Stepwise mutation of a minibinder against an Odoribacteraceae fibronectin type-III protein

The starting design was an 89-residue minibinder that laid its N-terminal loop and first helix against a fibronectin type-III domain-containing protein from Odoribacteraceae. All structures were modelled, and each mutation's effect was judged from the predicted interface, with nothing measured experimentally.

Target sequence: MKKKCLLLICLGIWACEDIFEKDIRHKQVDVLAPPSGLETTRTTLTFVWNPLKGASDYRLIVVSPAFKWIESYLLDTVVETCRFTLDLPEGEYEWTVRGLNSAYESRDTISFFRVISPEEGGTEP

Starting design: DNLPDFSMLPEDDANDAFDQRSFSMIFMARKAYNQKGLSDAERRRIYKEYMAEMEKALQSAAEQGISEAVRQKFREGIEAFRKKVEAQQ

In silico complex, binder last:
Amino acid sequence: MKKKCLLLICLGIWACEDIFEKDIRHKQVDVLAPPSGLETTRTTLTFVWNPLKGASDYRLIVVSPAFKWIESYLLDTVVETCRFTLDLPEGEYEWTVRGLNSAYESRDTISFFRVISPEEGGTEP
Amino acid sequence: DNLPDFSMLPEDDANDAFDQRSFSMIFMARKAYNQKGLSDAERRRIYKEYMAEMEKALQSAAEQGISEAVRQKFREGIEAFRKKVEAQQ
């Protein structure tokens, strides 16, 4: 097989696929849970967001206490679903999710929340 | 205000998101109502505002097809909060 023919085939395939990806760079994922400002005594948190049209995957990052001064990276993962469940101790957290496709990434949506003890929350049984 | 739109999610994901939000609404209502140094008028205002918000959220959840089990759990939490407030009067 001649080298020129193989190179042309590879270039043609790449060009066609890139043309059809939706440009989502100006969009943000709509976050549903935990909402920004949430305080909870639950230590099992489910992160949930609406699907973003044009995204095939999502990058989810959870840090403590904030992206401005990260003490811990709790999670940095890519998922094909619109949910992820994580056990977190008491603390302060920020999280973000962005949509992905083969060509583009959306903007981040940054949210914050706190996991507090039942004693701090003043909750009675 | 109204809940966000859950209609694009699978049923289980929408139910999980609402369950977390509704739990937090009740927790925040109890925390706000039990703040130190509130006047009786401030406590009544806080109670009325949170009850109205939670009732709107419950109605929106029903309209969006959130499961009865999750809605009933929220309803029971709202009732428990109401009873505690009335017992403190």

The binder's loop rested on target Leu32, Asn50 and Pro51. Along the helix, binder Asp13 and Asp16 paired with target Arg83, and Asp19 with target Arg42. Binder Gln20 and Arg21 hydrogen-bonded to the target backbone, while Phe27, Met28 and Lys31 gathered around target Glu39. Each step mutated the current lead, initially this design.

Step 1 changed leucine 9 to phenylalanine, and predicted affinity decreased. This loop leucine had nestled against target Leu32 and Pro51. The variant could not be placed reliably, perhaps because the larger ring did not fit there.

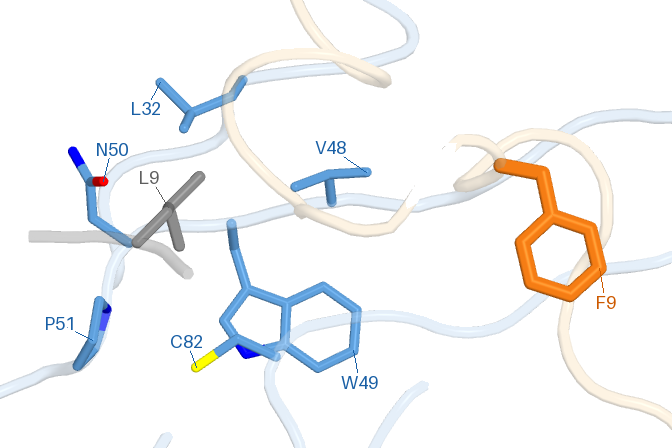
Leucine 9 (gray) to phenylalanine (orange), overlaid on the earlier pose, with target residues including Leu32 and Pro51 in blue. The close-ups each come from a single predicted structure, whose polar contacts are dashed; the discussion ignores those that don't recur across predictions.

Step 2, lysine 31 to glutamate, ranked lower. The lysine had formed a salt bridge with target Glu39 while lying near the positive Arg114. Reversing its charge left the binding mode uncertain, suggesting that pairing with Glu39 mattered more than relieving that repulsion.

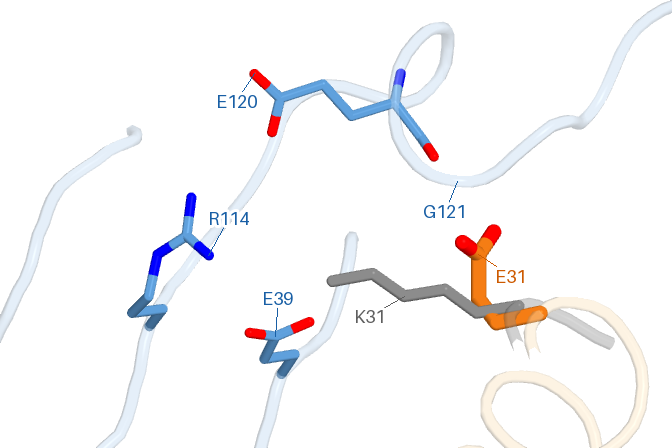
Lysine 31 to glutamate, with target Glu39, Arg114 and Glu120.

In step 3, serine 24 to asparagine decreased predicted affinity. The serine had sat against target Leu38, and no dependable complex emerged with asparagine. Space at this point on the helix may have been too tight for an amide.

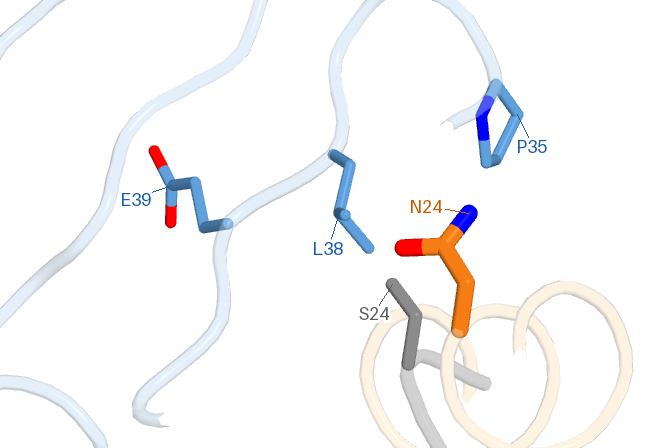
Serine 24 to asparagine, with target Pro35, Leu38 and Glu39.

Changing arginine 21 to histidine in step 4 lowered the ranking. Arginine had lain along target Pro35 and hydrogen-bonded to the backbone of Leu32. The shorter histidine probably could not reach that backbone, although the variant's placement was too uncertain to show this.

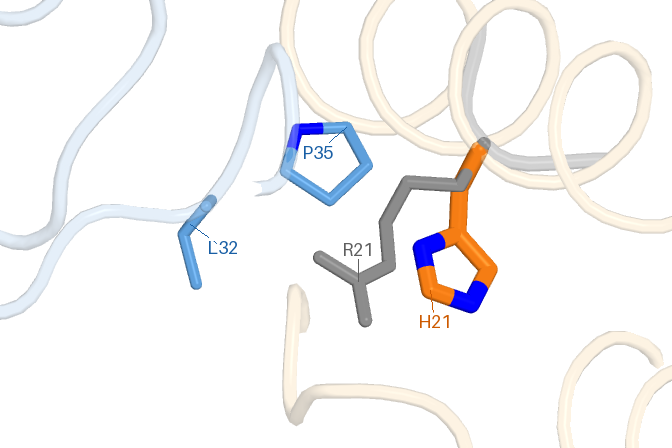
Arginine 21 to histidine, with target Leu32 and Pro35.

Step 5 converted aspartate 19 to glutamate, and predicted affinity fell. The aspartate had formed a salt bridge with target Arg42. Glutamate preserved the charge yet gave no well-defined complex, which suggested that side-chain length also counted.

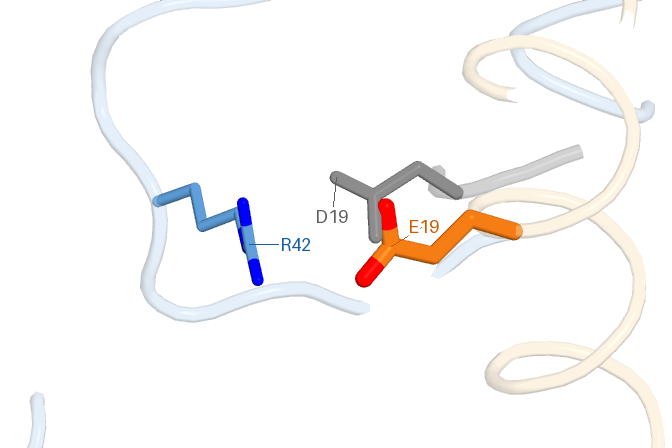
Aspartate 19 to glutamate, with target Arg42.

Step 6, methionine 28 to arginine, ranked higher and became the current lead. Methionine had leaned on target Glu39, whereas arginine only grazed Ser36 and Gly37. Elsewhere, binder Asp16 left target Arg83 for Arg42 and Thr46, binder Gln20 replaced Phe23 against Arg42, and binder Lys73 no longer lay near that like charge. The benefit may have come from these shifts or from positive charge near Glu39, since the new side chain's own contacts explained little.

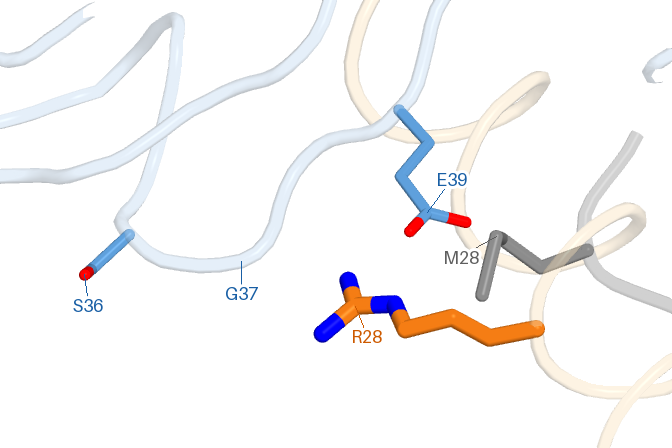
Methionine 28 to arginine, with target Ser36, Gly37 and Glu39.

Step 7 changed phenylalanine 27 to leucine, and predicted affinity increased greatly. The ring had contacted target Glu39, Ile116, Glu120 and Gly121. Leucine gave up Glu120 but kept the others and added Thr40 and Thr41, so a smaller, branched hydrophobic group appeared to fit better between these loops. Binder Asp16 also returned to target Arg83, Gln20 shifted from target Arg42 to Thr46, and Met8 met target Asn50. Leu27 was carried forward with Arg28.

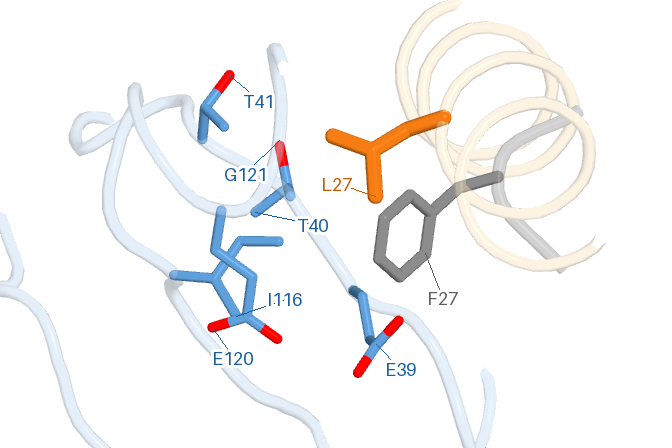
Phenylalanine 27 to leucine, with target Glu39, Thr40, Thr41, Ile116 and Gly121.

Step 8 applied arginine 21 to histidine to this new background, and the variant ranked far lower. Arginine had still linked the current lead to target Leu32 and Pro35, and histidine again left the complex unresolved. The changes farther along the helix evidently did not compensate.

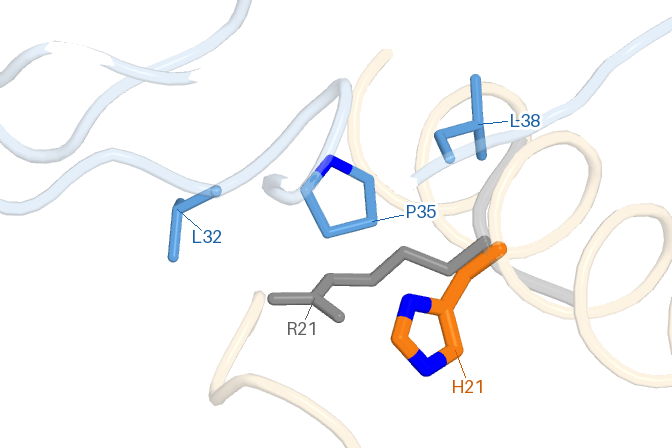
Arginine 21 to histidine, with target Leu32, Pro35 and Leu38.

With arginine 28 to asparagine in step 9, predicted affinity decreased sharply. Arginine had only skimmed target Gly37 and Glu39, and asparagine brushed Glu39, while binder Met8 lost touch with target Asn50. These small differences did not account for so large an effect, though the loss of length or positive charge may have contributed.

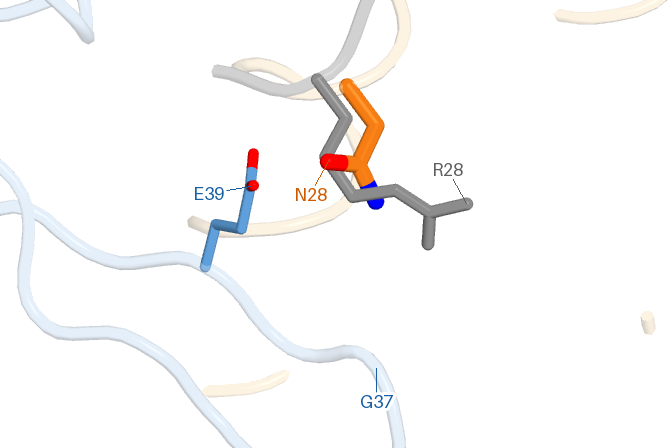
Arginine 28 to asparagine, with target Gly37 and Glu39.

Step 10, arginine 21 to phenylalanine, ranked much lower. The ring still lay against target Pro35 but could not donate a hydrogen bond to the Leu32 backbone. In the binder's loop, Leu9 gained target Val48, but Pro4 lost Leu32, and Asp5 and Met8 lost Asn50. The arginine's bond may therefore have helped to seat the loop as well.

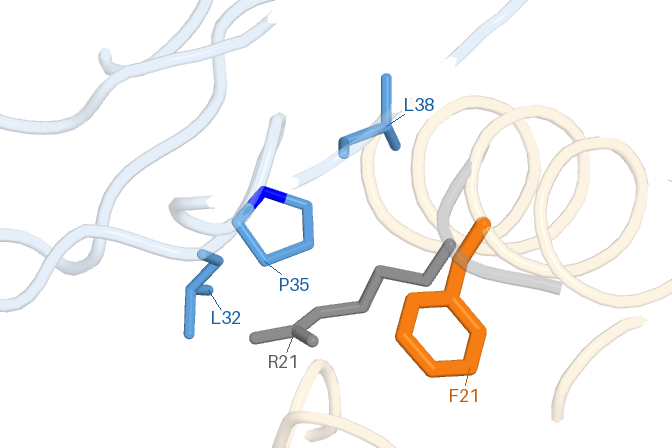
Arginine 21 to phenylalanine, with target Leu32, Pro35 and Leu38.

In step 11, aspartate 13 to phenylalanine increased predicted affinity. The aspartate had touched target Arg83 and paired with its charge, whereas the ring lay against both Cys82 and Arg83. Binder Asp12 now formed a salt bridge with Arg83, although binder Phe23 lost a contact with target Thr40. The design seemed to gain buried surface while neighbouring acids satisfied the arginine. Phe13 joined Leu27 and Arg28 in the current lead.

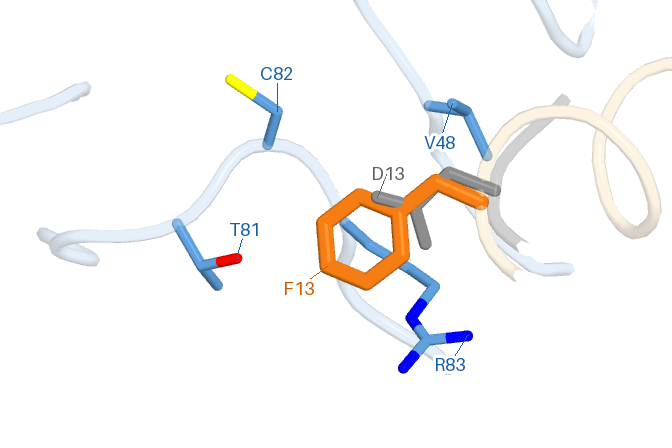
Aspartate 13 to phenylalanine, with target Val48, Thr81, Cys82 and Arg83.

Step 12 introduced arginine 21 to histidine into that design, and predicted affinity dropped steeply. This time the complex could be interpreted: histidine kept the contact with target Pro35 but lacked the bond to Leu32, as phenylalanine had. Farther along, binder Leu27, Arg28 and Lys31 lost interactions with target Ile116, Gly37 and Glu120, respectively, though Lys31 picked up Gly121. Covering the proline was apparently not enough.

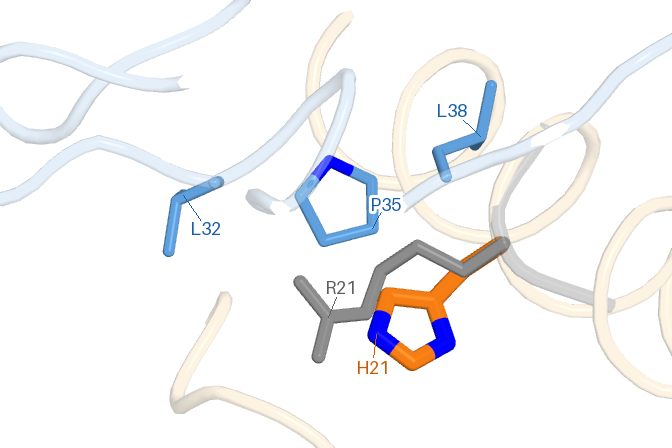
Arginine 21 to histidine, with target Leu32, Pro35 and Leu38.

Step 13, lysine 84 to arginine, left the ranking essentially unchanged. Neither side chain engaged the target consistently from this site on the third helix. Binder Arg28 lost its hydrogen bond to target Gly37 at no evident cost, and the mutation was not retained.

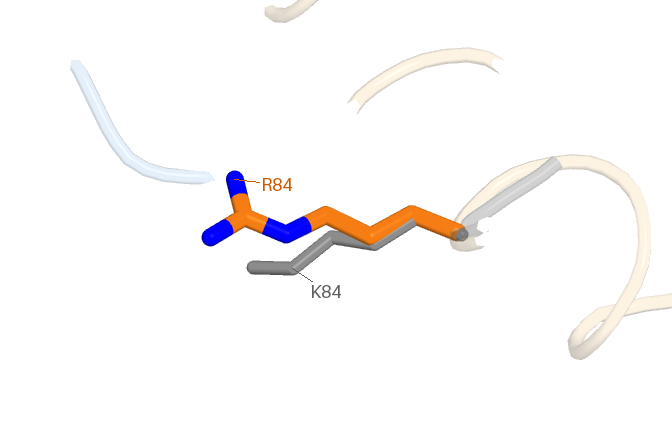
Lysine 84 to arginine, with no target residue near enough to be drawn.

Mutating glutamine 20 to glutamate in step 14 greatly decreased predicted affinity. Glutamine had rested on target Thr46 and hydrogen-bonded to its backbone, and the variant had no trustworthy placement. Glutamate has a similar shape but is charged and lacks the amide's hydrogen-bond donor, either of which could have explained the loss.

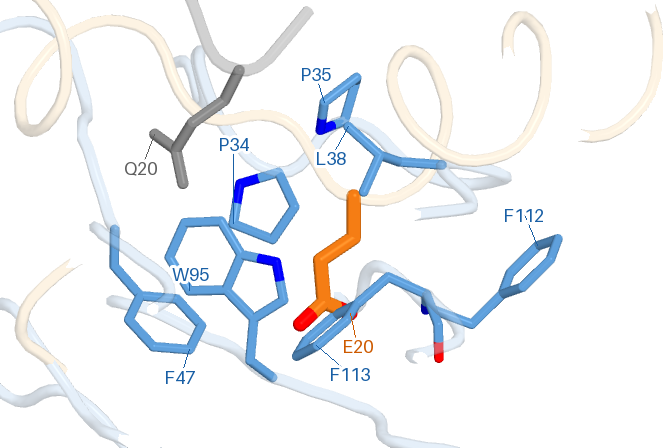
Glutamine 20 to glutamate, overlaid on the earlier pose, with target residues including Pro35, Leu38 and Phe47.

Step 15 changed aspartate 5 to valine, which ranked far lower. The aspartate had used its backbone to hydrogen-bond to target Asn50, whereas valine made no lasting contact. Binder Pro4 also lost target Leu32, and Arg28 its bond to target Gly37. Because the Asn50 bond came from the main chain, the β-branched valine may have acted by altering the loop's shape.

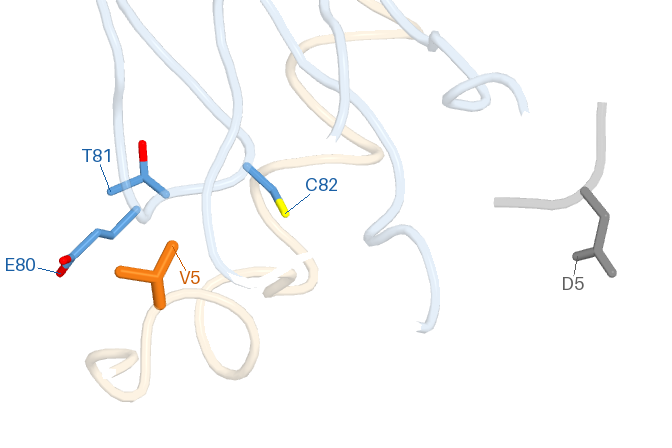
Aspartate 5 to valine, with the earlier binder overlaid on the new pose beside target Glu80, Thr81 and Cys82.

In step 16, aspartate 16 to proline caused a large decrease in predicted affinity. The mutation removed a salt bridge to target Arg83, and the binder no longer docked convincingly. Proline also tends to disrupt helices, so the effects of charge and backbone shape could not be separated.

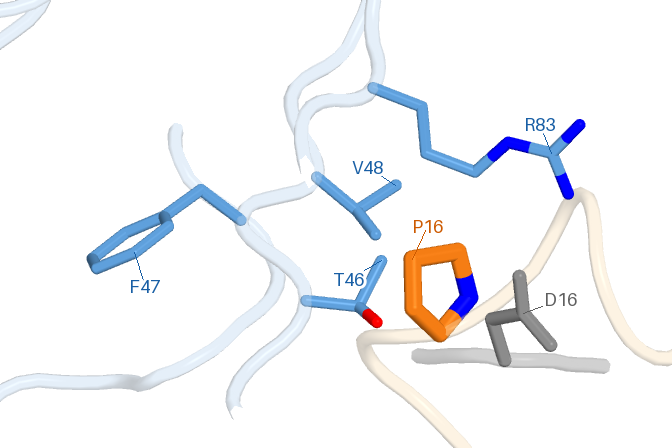
Aspartate 16 to proline, overlaid on the earlier pose, with target Thr46, Val48 and Arg83.

The best design overall was that of step 11, combining methionine 28 to arginine, phenylalanine 27 to leucine and aspartate 13 to phenylalanine. It ranked far higher than the start, and its interface was predicted with confidence.

Final design: DNLPDFSMLPEDFANDAFDQRSFSMILRARKAYNQKGLSDAERRRIYKEYMAEMEKALQSAAEQGISEAVRQKFREGIEAFRKKVEAQQ

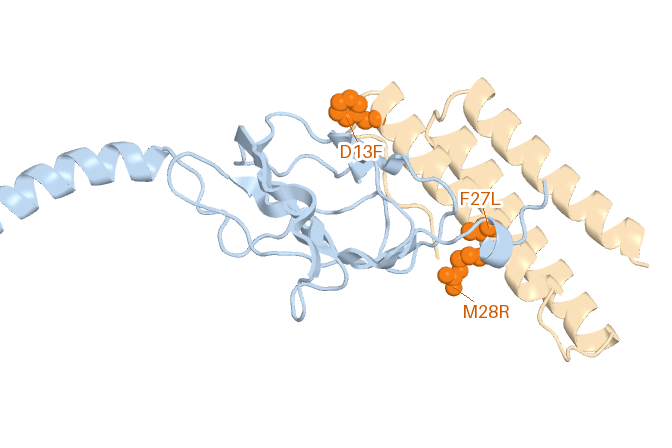
The final complex, with the target in pale blue, the binder in pale orange and its mutated Phe13, Leu27 and Arg28 as orange spheres.

Taken together, the predictions favored a helix that hydrogen-bonded to the target backbone through Gln20 and Arg21. They preferred leucine to an aromatic ring at binder position 27, near target Thr41 and Ile116, but a ring at position 13, where binder Asp12 and Asp16 supplied the charge for target Arg83. They also favored the short acid Asp19 opposite target Arg42, a small serine at position 24, and the long, basic Arg28 and Lys31 near target Glu39. In the loop, Asp5 and Leu9 were preferred to the replacements tried. The changes they disfavored were removing hydrogen-bond donors or reach at positions 20, 21 and 28, enlarging positions 9, 19 and 24, reversing the charge at 31, and placing valine at 5 or proline at 16.